Nanobody variants against a Thermoprotei DUF2067 domain-containing protein

Target sequence: MEMMKAKYLVFSFRNSNEAIRFVEYIQRRLRGENVNIAVKGNKVKVILFRGQQDLDILASIVKKEYKDWILSTRKNVNGLYRHSIARLLRSAILETSIPINSIVDILRLKGFEARIREEYVETTADFDQVLKITELFSRNYKKVLELTGYTPMARRVVAIAMTVCEMDVTLLTEKLIKIGVIFLDGNSGRKSLKMSYREAISKIAELCEEHGDKNY

Starting nanobody, numbered sequentially along the chain: QVQLVESGGGLVQPGGSLRLSCAASGSDFSRNMMGWYRQAPGKQRELVAHISSYGYINYADSVKGRFTISRDNAKNTVYLQMNSLKPEDTAVYYCNEKDTLSDLGLDSSGPPKTSWGQGTQVTVSS

Structure prediction before any mutation:
């Protein structure tokens, strides 16, 4: 009979509300593990039960989850959250593999500051905003990948535009053809970009009917 | 060439109010993120508030409920209304403009093209 061992982890938070929110997150993340989680004021105690070798691995995972959760929920001095790419992709309900660079371009087109720094998306958008964009793009990208008659780069541009403008593929493709971003190549019969990829996605900023002329 | 000119700083007693203004020229103001940062002596420059081209607003926790950021795209001007001022708010306040589309489609690691004003002093002293 193998002896059950325990490891104790204590995490500190700014206040009890933050501690409770972390407990809600980490309980879902550790579902199925032999753990005890208790909140006391602004602290969370996590007790892990396993064989010793597995215990050190699990403890390392929980510590990483804490660090990444803090980075995703607290802005730095420049007002930026830092969302782990791995955590984002694990948390999202993805219908297809997606290029993370497209998520950054979509965030930028929607008025957020965004870039990739090491293993993180650094952005003014909170985790829920990035997650919703990621899941929506995944659905749109799958739809476009299932269609015939588009070049790979045209598919990428169409899927990005569908996500930014929240339009279906048919209406959006018609708009992109009308403004000269996409053309139907008479030789191949395929929809292709009429300009570079960079130029094409820059035109998306002009495509959606909502303008940046409003005061706030 | 982008120019950002701040105004409205000064000396005020605790509990007082000031309104900062920043006039922008040489940029596509309505499509850019506008913000206010501050730097007290010996401290790192920190965000006070920013407002996106779509009207998303974010405040530092230390000023939430006391400060209000707004923008007038017709006048290319961003404002910071500062109420219930505290000695801890004493700093040089900088206007900031970010072109969040500057590396669109090129480099996901690239920072936005950023312009800064020269700053305006706010002193809260009893």
């Amino acid at each position: 009979m193998e002896m059950m061992k325990a490891k104790y982890l204590v995490f500190s938070f700014r206040n009890s509300n933050e501690a409770i929110r972390f407990v809600e997150y980490i309980q879902r993340r550790l579902r199925g593990e032999n753990v005890n989680i208790a909140v006391k004021g602004n602290k969370v105690k996590v007790i892990l039960f396993r064989g010793q070798q597995d215990l050190d691995i699990l403890a390392s995972i929980v510590k990483k989850e804490y660090k990444d959760w803090i980075l995703s929920t607290r802005k730095n001095v420049n007002g930026l959250y830092r969302h782990s790419i791995a955590r984002l992709l694990r948390s999202a309900i993805l219908e297809t593999s997606i290029p993370i660079n497209s998520i950054v371009d979509i965030l930028r087109l929607k008025g957020f500051e965004a870039r990739i720094r090491e293993e993180y998306v650094e952005t003014t958008a909170d985790f829920d905003q990035v997650l919703k964009i990621t899941e929506l793009f995944s659905r749109n990208y799958k739809k476009v990948l299932e269609l015939t008659g588009y070049t790979p780069m045209a598919r990428r541009v169409v899927a990005i535009a569908m996500t930014v403008c929240e339009m279906d593929v048919t209406l959006l493709t018609e708009k992109l053809i009308k403004i000269g971003v996409i053309f139907l190549d008479g030789n191949s019969g395929r929809k292709s970009l009429k300009m570079s990829y960079r130029e094409a996605i820059s035109k998306i900023a002009e495509l959606c009917e909502e303008h940046g002329d409003k005061n706030y | 060439q982008v120019q950002l000119v701040e105004s409205g700083g000064g000396l005020v007693q605790p509990g007082g109010s000031l309104r900062l203004s920043c006039a922008a020229s040489g940029s596509d103001f309505s499509r850019n993120m506008m913000g206010w940062y501050r730097q007290a002596p010996g401290k790192q420059r920190e965000l006070v508030a920013h407002i996106s081209s779509y009207g998303y607003i974010n405040y530092a926790d230390s000023v939430k409920g006391r400060f209000t950021i707004s923008r007038d795209n017709a006048k290319n001007t961003v404002y910071l209304q500062m109420n219930s001022l505290k000695p801890e708010d004493t700093a040089v306040y900088y206007c900031n403009e970010k072109d969040t589309l500057s590396d669109l489609g090129l480099d996901s690691s690239g920072p936005p093209k950023t312009s800064w004003g020269q700053g305006t002093q706010v002193t809260v002293s009893s």

All structures and binding outcomes here were predicted by computation, and none was measured.

Variant 1. Aspartate in place of Thr100 and isoleucine in place of Ser108, both in CDR3, were predicted to be severely damaging. No reliable complex emerged. In the parent, Thr100 lay against target Phe112 and Glu113, so aspartate may have brought two negative charges together. Ser108 had hydrogen-bonded to target Asn101, Arg108 and Ile116, in a spot perhaps too tight for isoleucine.

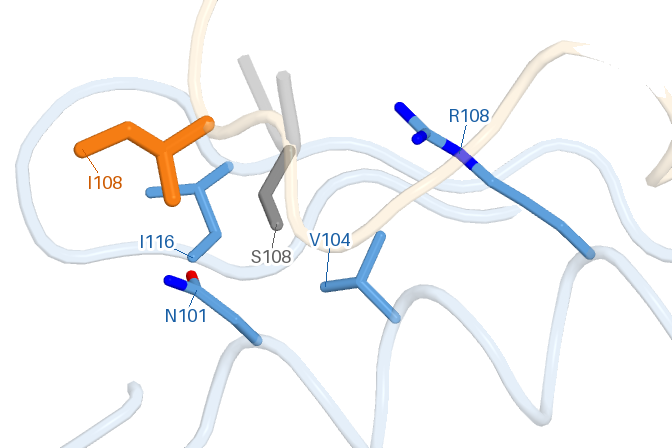
Isoleucine in place of Ser108, overlaid on the parent's pose near target Asn101, Val104, Arg108 and Ile116, with the old side chain gray, the new one orange and target residues blue. The close-ups each come from a single predicted structure, whose polar contacts are dashed; some don't hold up in repeat predictions, and the text doesn't count them.

Variant 2. With leucine in place of Tyr54 (CDR2) and histidine in place of Ser109 (CDR3), the nanobody scored below the parent. Leucine still touched target Lys110 but lost tyrosine's Gly111 contact and its hydrogen bond to the Leu109 backbone. Histidine kept the bond to target Ile116. However, binder residues 107 and 108 lost their backbone bonds to target Arg108, suggesting a less well seated CDR3.

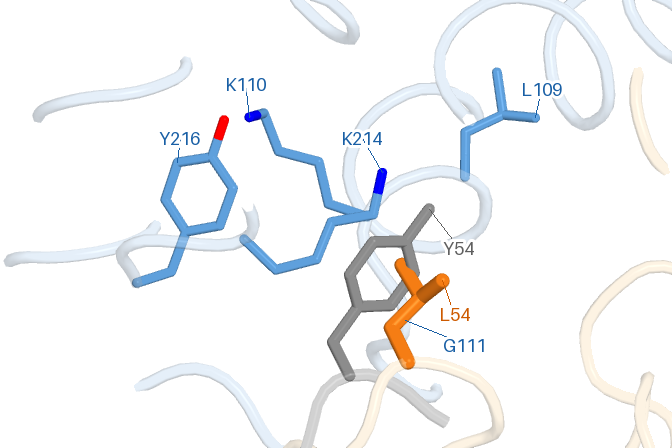
Leucine in place of Tyr54, with target Leu109, Lys110 and Gly111.

Variant 3. Phenylalanine in place of Tyr59 (CDR2), together with leucine in place of Lys98 (CDR3), was expected to reduce affinity sharply. The binding mode became uncertain. Tyr59 had bonded to target Lys75 through its backbone, which phenylalanine retains. The likelier cause was therefore the loss of Lys98, since leucine cannot replace its salt bridge with target Glu113.

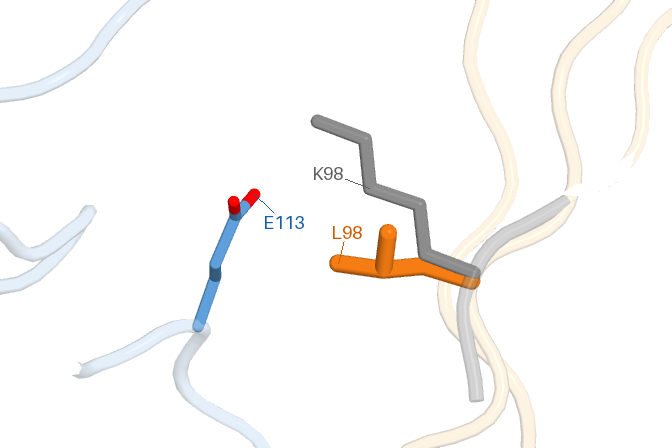
Leucine in place of Lys98, overlaid on the parent's pose beside target Glu113.

Variant 4. Isoleucine in place of His50 and glycine in place of Ser52 (CDR2), with glycine in place of Leu106 and isoleucine in place of Pro111 (CDR3), were predicted to be deleterious. Ile50 still met target Thr124, and Ile111 settled against target Arg115, but Gly106 nearly lost touch with target Arg198. Binder Tyr54 also lost its hydrogen bond, while Tyr56 gained one. The two glycines may have loosened their loops.

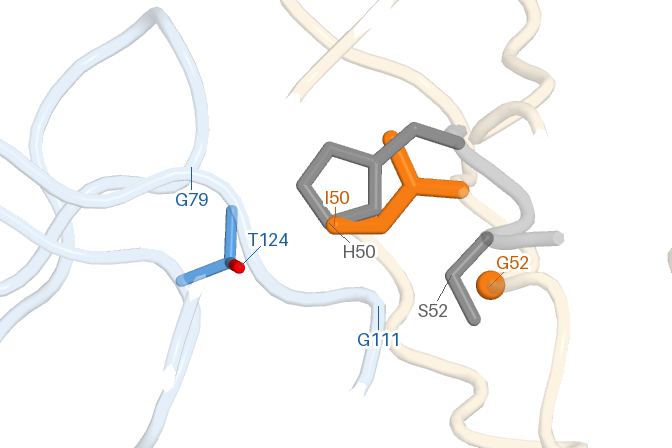
Isoleucine in place of His50 and glycine in place of Ser52, with target Gly79, Gly111 and Thr124.

Variant 5. CDR3 received threonine in place of Leu101 and serine in place of Gly105, and scored far below the parent. The complex could not be modelled with confidence. Leu101 had rested on target Arg108, and Gly105 had bonded through its backbone to Asp105 of the same helix. Threonine has less reach than leucine, and serine may have crowded the close approach that glycine allowed.

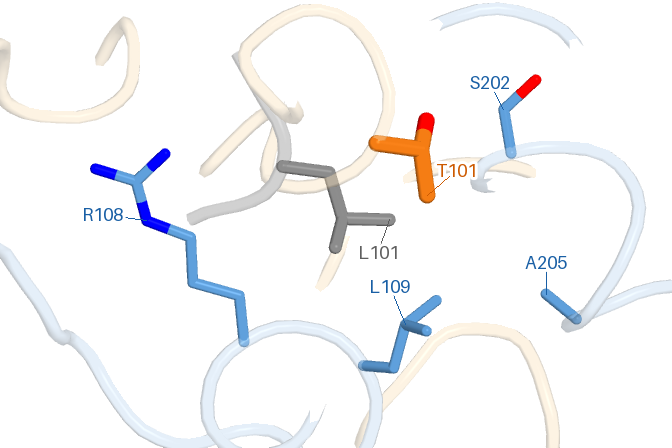
Threonine in place of Leu101, with target Arg108, Leu109, Ser202 and Ala205.

Variant 6. Arginine in place of Tyr54 (CDR2) and proline in place of Ser108 (CDR3) were predicted to be beneficial. Proline gave up serine's hydrogen bond to target Asn101 but still touched that residue and kept the backbone bonds to target Arg108 and Ile116. Its ring may have held the loop in a suitable shape. Arg54, like the earlier leucine, retained only the contact with target Lys110, so its contacts did not explain the gain. This variant became the parent.

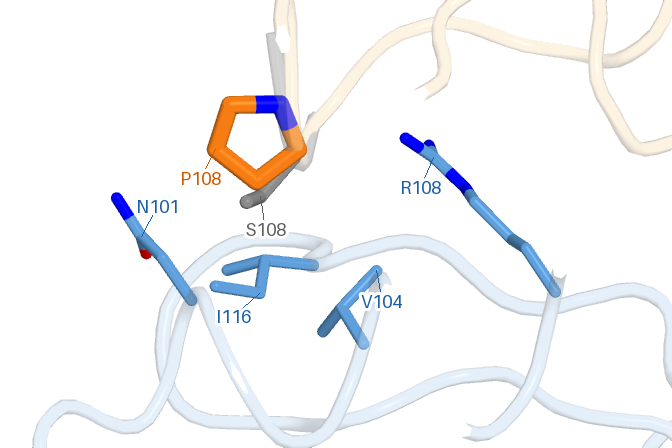
Proline in place of Ser108, with target Asn101, Val104, Arg108 and Ile116.

Variant 7. Isoleucine in place of Arg31 (CDR1) came with leucine in place of Lys98, arginine in place of Leu104 and glutamine in place of Pro108 (CDR3). The set was predicted to be highly deleterious and gave no dependable structure. Arg31 had been peripheral, but the partner of target Glu113 was again removed. Leu104 had nestled among target Asp105, Arg108, Leu109 and Ile201, a partly hydrophobic site probably ill suited to arginine, and glutamine lacked proline's rigidity.

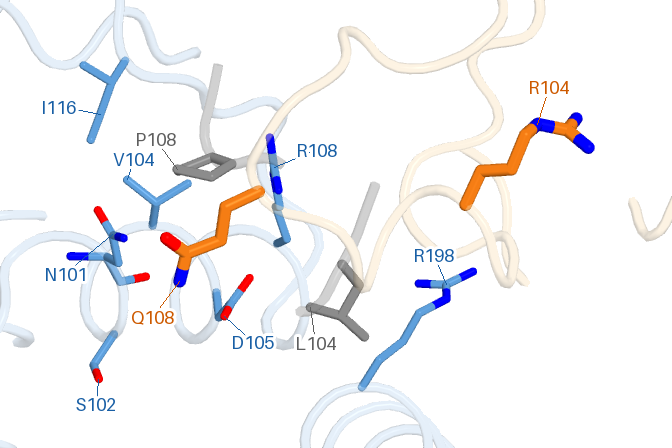
Glutamine in place of Pro108 and arginine in place of Leu104, overlaid on the parent's pose near target Asn101, Asp105, Arg108 and Ile116.

Variant 8. Two CDR3 mutations, valine in place of Leu104 and alanine in place of Gly110, were expected to enhance affinity. Valine kept all of leucine's partners, and alanine kept the backbone bond to target Arg108. Binder Leu101 now reached target Leu109, although Ser109 lost its bond to target Ile116. A smaller hydrophobe and a less flexible backbone may have let the loop fit more snugly. Both mutations were carried forward.

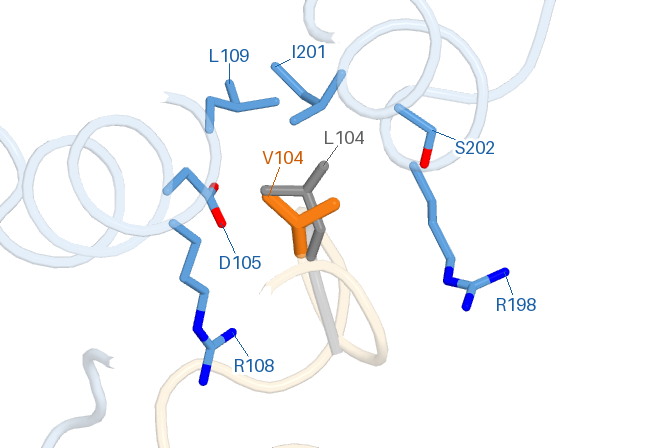
Valine in place of Leu104, with target Asp105, Arg108, Leu109 and Ile201.

Variant 9. Threonine in place of Ser53, lysine in place of Arg54 and arginine in place of Asn58 (CDR2), plus glutamate in place of Gly105 (CDR3), scored far below the parent. No trustworthy pose was found. Asn58 had hydrogen-bonded to target Lys75, which arginine would tend to repel, while Glu105 would put an acid beside target Asp105. The other two mutations were chemically milder.

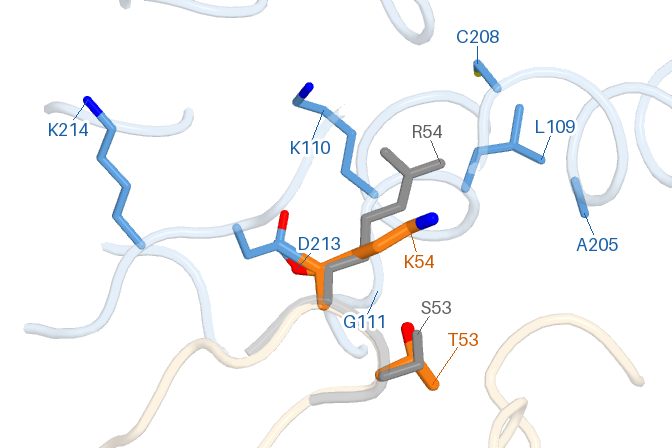
Lysine in place of Arg54 and threonine in place of Ser53, with target Leu109, Lys110 and Gly111.

Variant 10. Leucine in place of Met33 (CDR1) and arginine in place of Gly55 (CDR2) were predicted to be neutral. Methionine had lain against target Phe112, Glu113 and Thr124, whereas the shorter leucine only grazed this surface. Arg55 gained contacts with target Asn215 and Tyr216, including a hydrogen bond to the latter's backbone. Gains and losses may have cancelled, and the parent was retained.

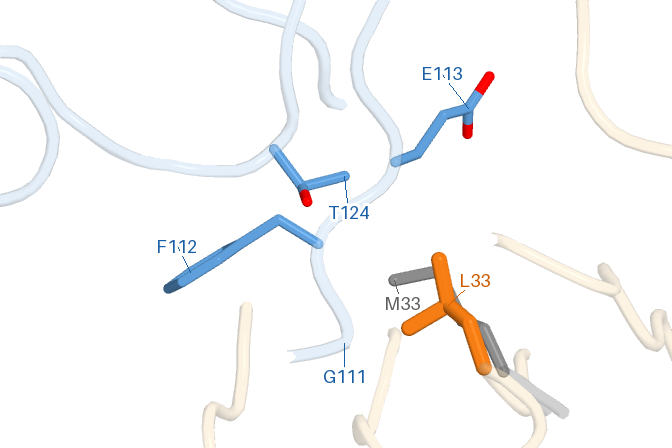
Leucine in place of Met33, with target Gly111, Phe112, Glu113 and Thr124.

Variant 11. Arginine in place of Ser30 (CDR1) was combined with valine in place of Thr100, tyrosine in place of Leu106 and tyrosine in place of Ser109 (CDR3). The result was predicted to be advantageous. Arg30 reached target Gly212, and the nonpolar Val100 added target Gly111 to its Phe112 and Glu113 contacts. Tyr106 lay on target Arg198, while Tyr109 made firmer contact with Ile116 than serine had. Binder Asp103 gained a salt bridge with target Arg198, though Pro108 lost its bond to target Arg108. No single mutation could be credited, and all four entered the parent.

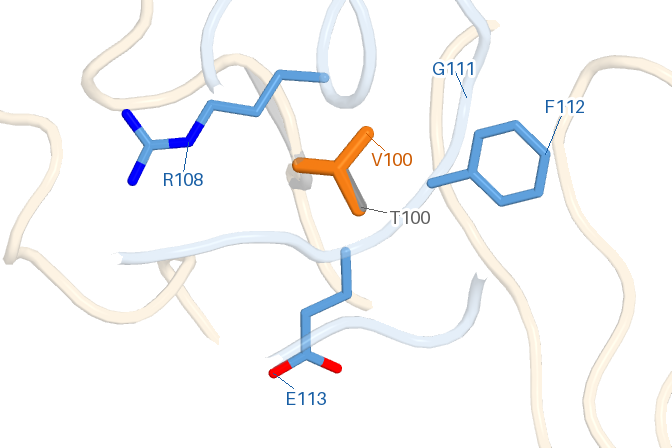
Valine in place of Thr100, with target Arg108, Gly111, Phe112 and Glu113.

Variant 12. Within CDR3, glycine in place of Asp103, arginine in place of Gly105, glutamate in place of Asp107 and arginine in place of Pro112 were expected to reduce affinity greatly. Residues 103 and 107 lost their backbone bonds to target Arg108, residue 105 lost its bond to target Asp105, and the Arg198 salt bridge disappeared. Arg112 sat near target Arg108 and Arg115. Added positive charge probably suited this arginine-rich surface poorly.

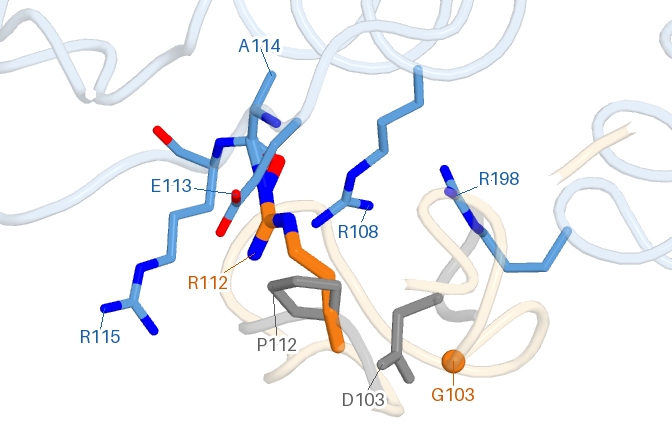
Arginine in place of Pro112 and glycine in place of Asp103, with target Arg108, Glu113, Arg115 and Arg198.

Variant 13. Aspartate in place of Asn58 (CDR2) and glycine in place of Tyr106 (CDR3) were predicted to be tolerated, scoring about level with the parent. The hydrogen bond to target Lys75 became a salt bridge, while glycine gave up most of the contact with target Arg198. Either these effects offset each other or neither mattered much. Neither mutation was kept.

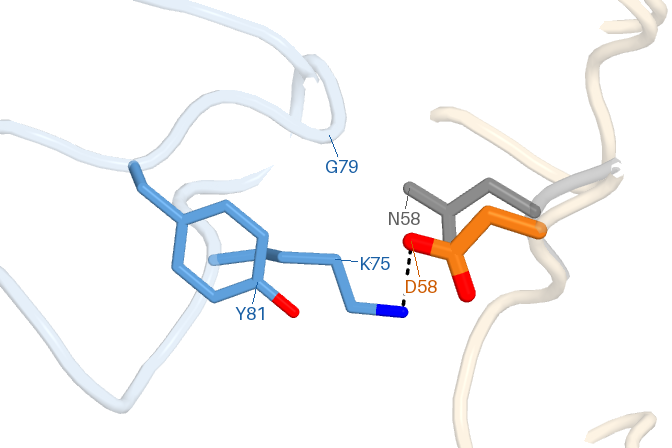
Aspartate in place of Asn58, with target Lys75, Gly79 and Tyr81.

Variant 14. With proline in place of Tyr106 and serine in place of Asp107, both in CDR3, the design scored below the parent. Proline still touched target Arg198, and serine kept the backbone bond to target Arg108. The losses lay nearby: binder Asp103 no longer paired with target Arg198, and binder Val104 left target Leu109. Proline may have bent the loop, or the missing negative charge may have mattered.

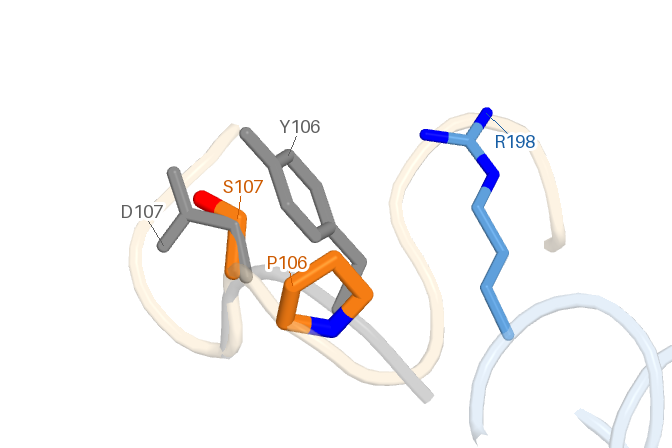
Proline in place of Tyr106 and serine in place of Asp107, with target Arg198.

Variant 15. Tyrosine in place of Ser53 and arginine in place of Tyr56 (CDR2), with arginine in place of Gly105 and lysine in place of Ala110 (CDR3), were predicted to be very damaging. The model gave no convincing complex. The aromatic partner of target Phe112 was gone, and two long cations replaced small residues whose backbones had bonded to target Asp105 and Arg108. Crowding and repulsion were both plausible.

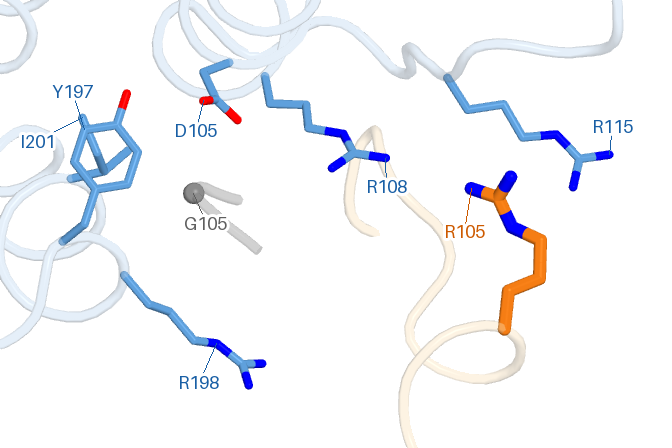
Arginine in place of Gly105, overlaid on the parent's pose near target Asp105, Arg108 and Arg198.

Variant 16. Asparagine in place of Ser52 and tryptophan in place of Tyr56 (CDR2), with phenylalanine in place of Tyr109 and lysine in place of Pro112 (CDR3), scored far below the parent. Local contacts did not explain this: Asn52 gained hydrogen bonds to the backbone of target Lys110 and Gly111, Trp56 added target Thr124, and the other two kept their partners. Elsewhere, binder Asp61, Leu101 and Ser102 lost their hold on target Arg14, Arg108 and Arg198, respectively, suggesting a small shift across the interface.

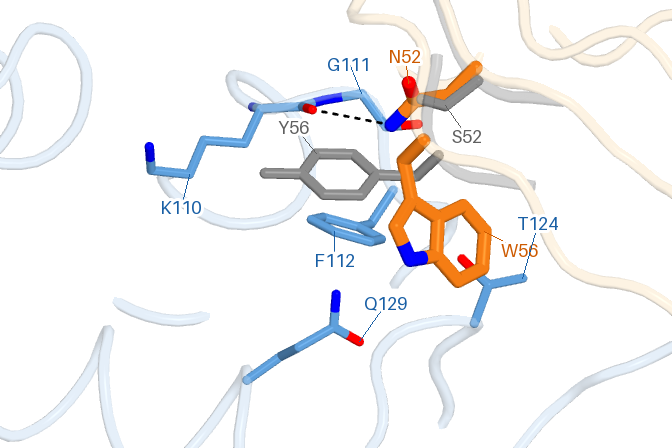
Tryptophan in place of Tyr56 and asparagine in place of Ser52, with target Lys110, Gly111, Phe112 and Thr124.

The best design was variant 11, which scored far above the starting nanobody and had a confidently predicted interface. It carried Arg30, Arg54, Val100, Val104, Tyr106, Pro108, Tyr109 and Ala110.

Final sequence: QVQLVESGGGLVQPGGSLRLSCAASGSDFRRNMMGWYRQAPGKQRELVAHISSRGYINYADSVKGRFTISRDNAKNTVYLQMNSLKPEDTAVYYCNEKDVLSDVGYDPYAPPKTSWGQGTQVTVSS

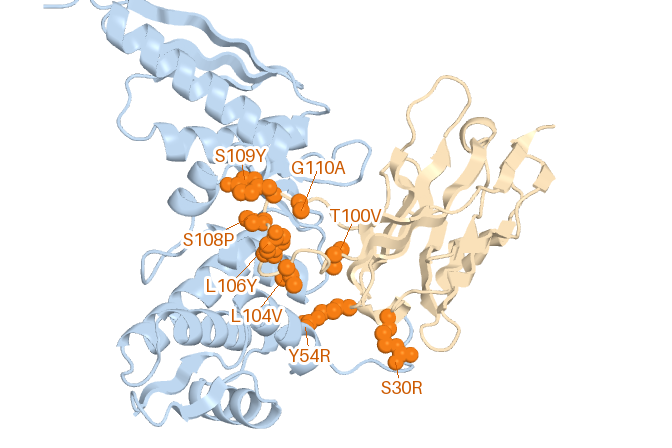
The final complex, with the target pale blue, the binder pale orange and side chains that differ from the start as orange spheres.

The predictions favored a CDR3 whose backbone lay close to the target, hydrogen-bonding to Asp105, Arg108, Ile116 and Arg198. Because mutations were always combined, individual preferences remain inferences. In the binder, they pointed to small or medium hydrophobes at 100, 101 and 104, glycine at 105, proline at 108 and a small residue at 110. Tyrosines at 106 and 109 suited target Arg198 and Ile116, though 106 appeared less demanding. The favored charge pairs were binder Lys98 with target Glu113, Asp103 with target Arg198, and framework Asp61 with target Arg14.

Outside CDR3, the models favored keeping binder Met33 and Tyr56 against target Phe112, and asparagine or aspartate at 58 facing target Lys75. Framework Leu47 and Arg71 supplied backbone bonds to target Val77 and Tyr216. The predictions argued against replacing binder Gly105 or Lys98, placing an acid at 100, or adding positive charge at 58, 104, 110 or 112, since every variant that did so scored far below its parent.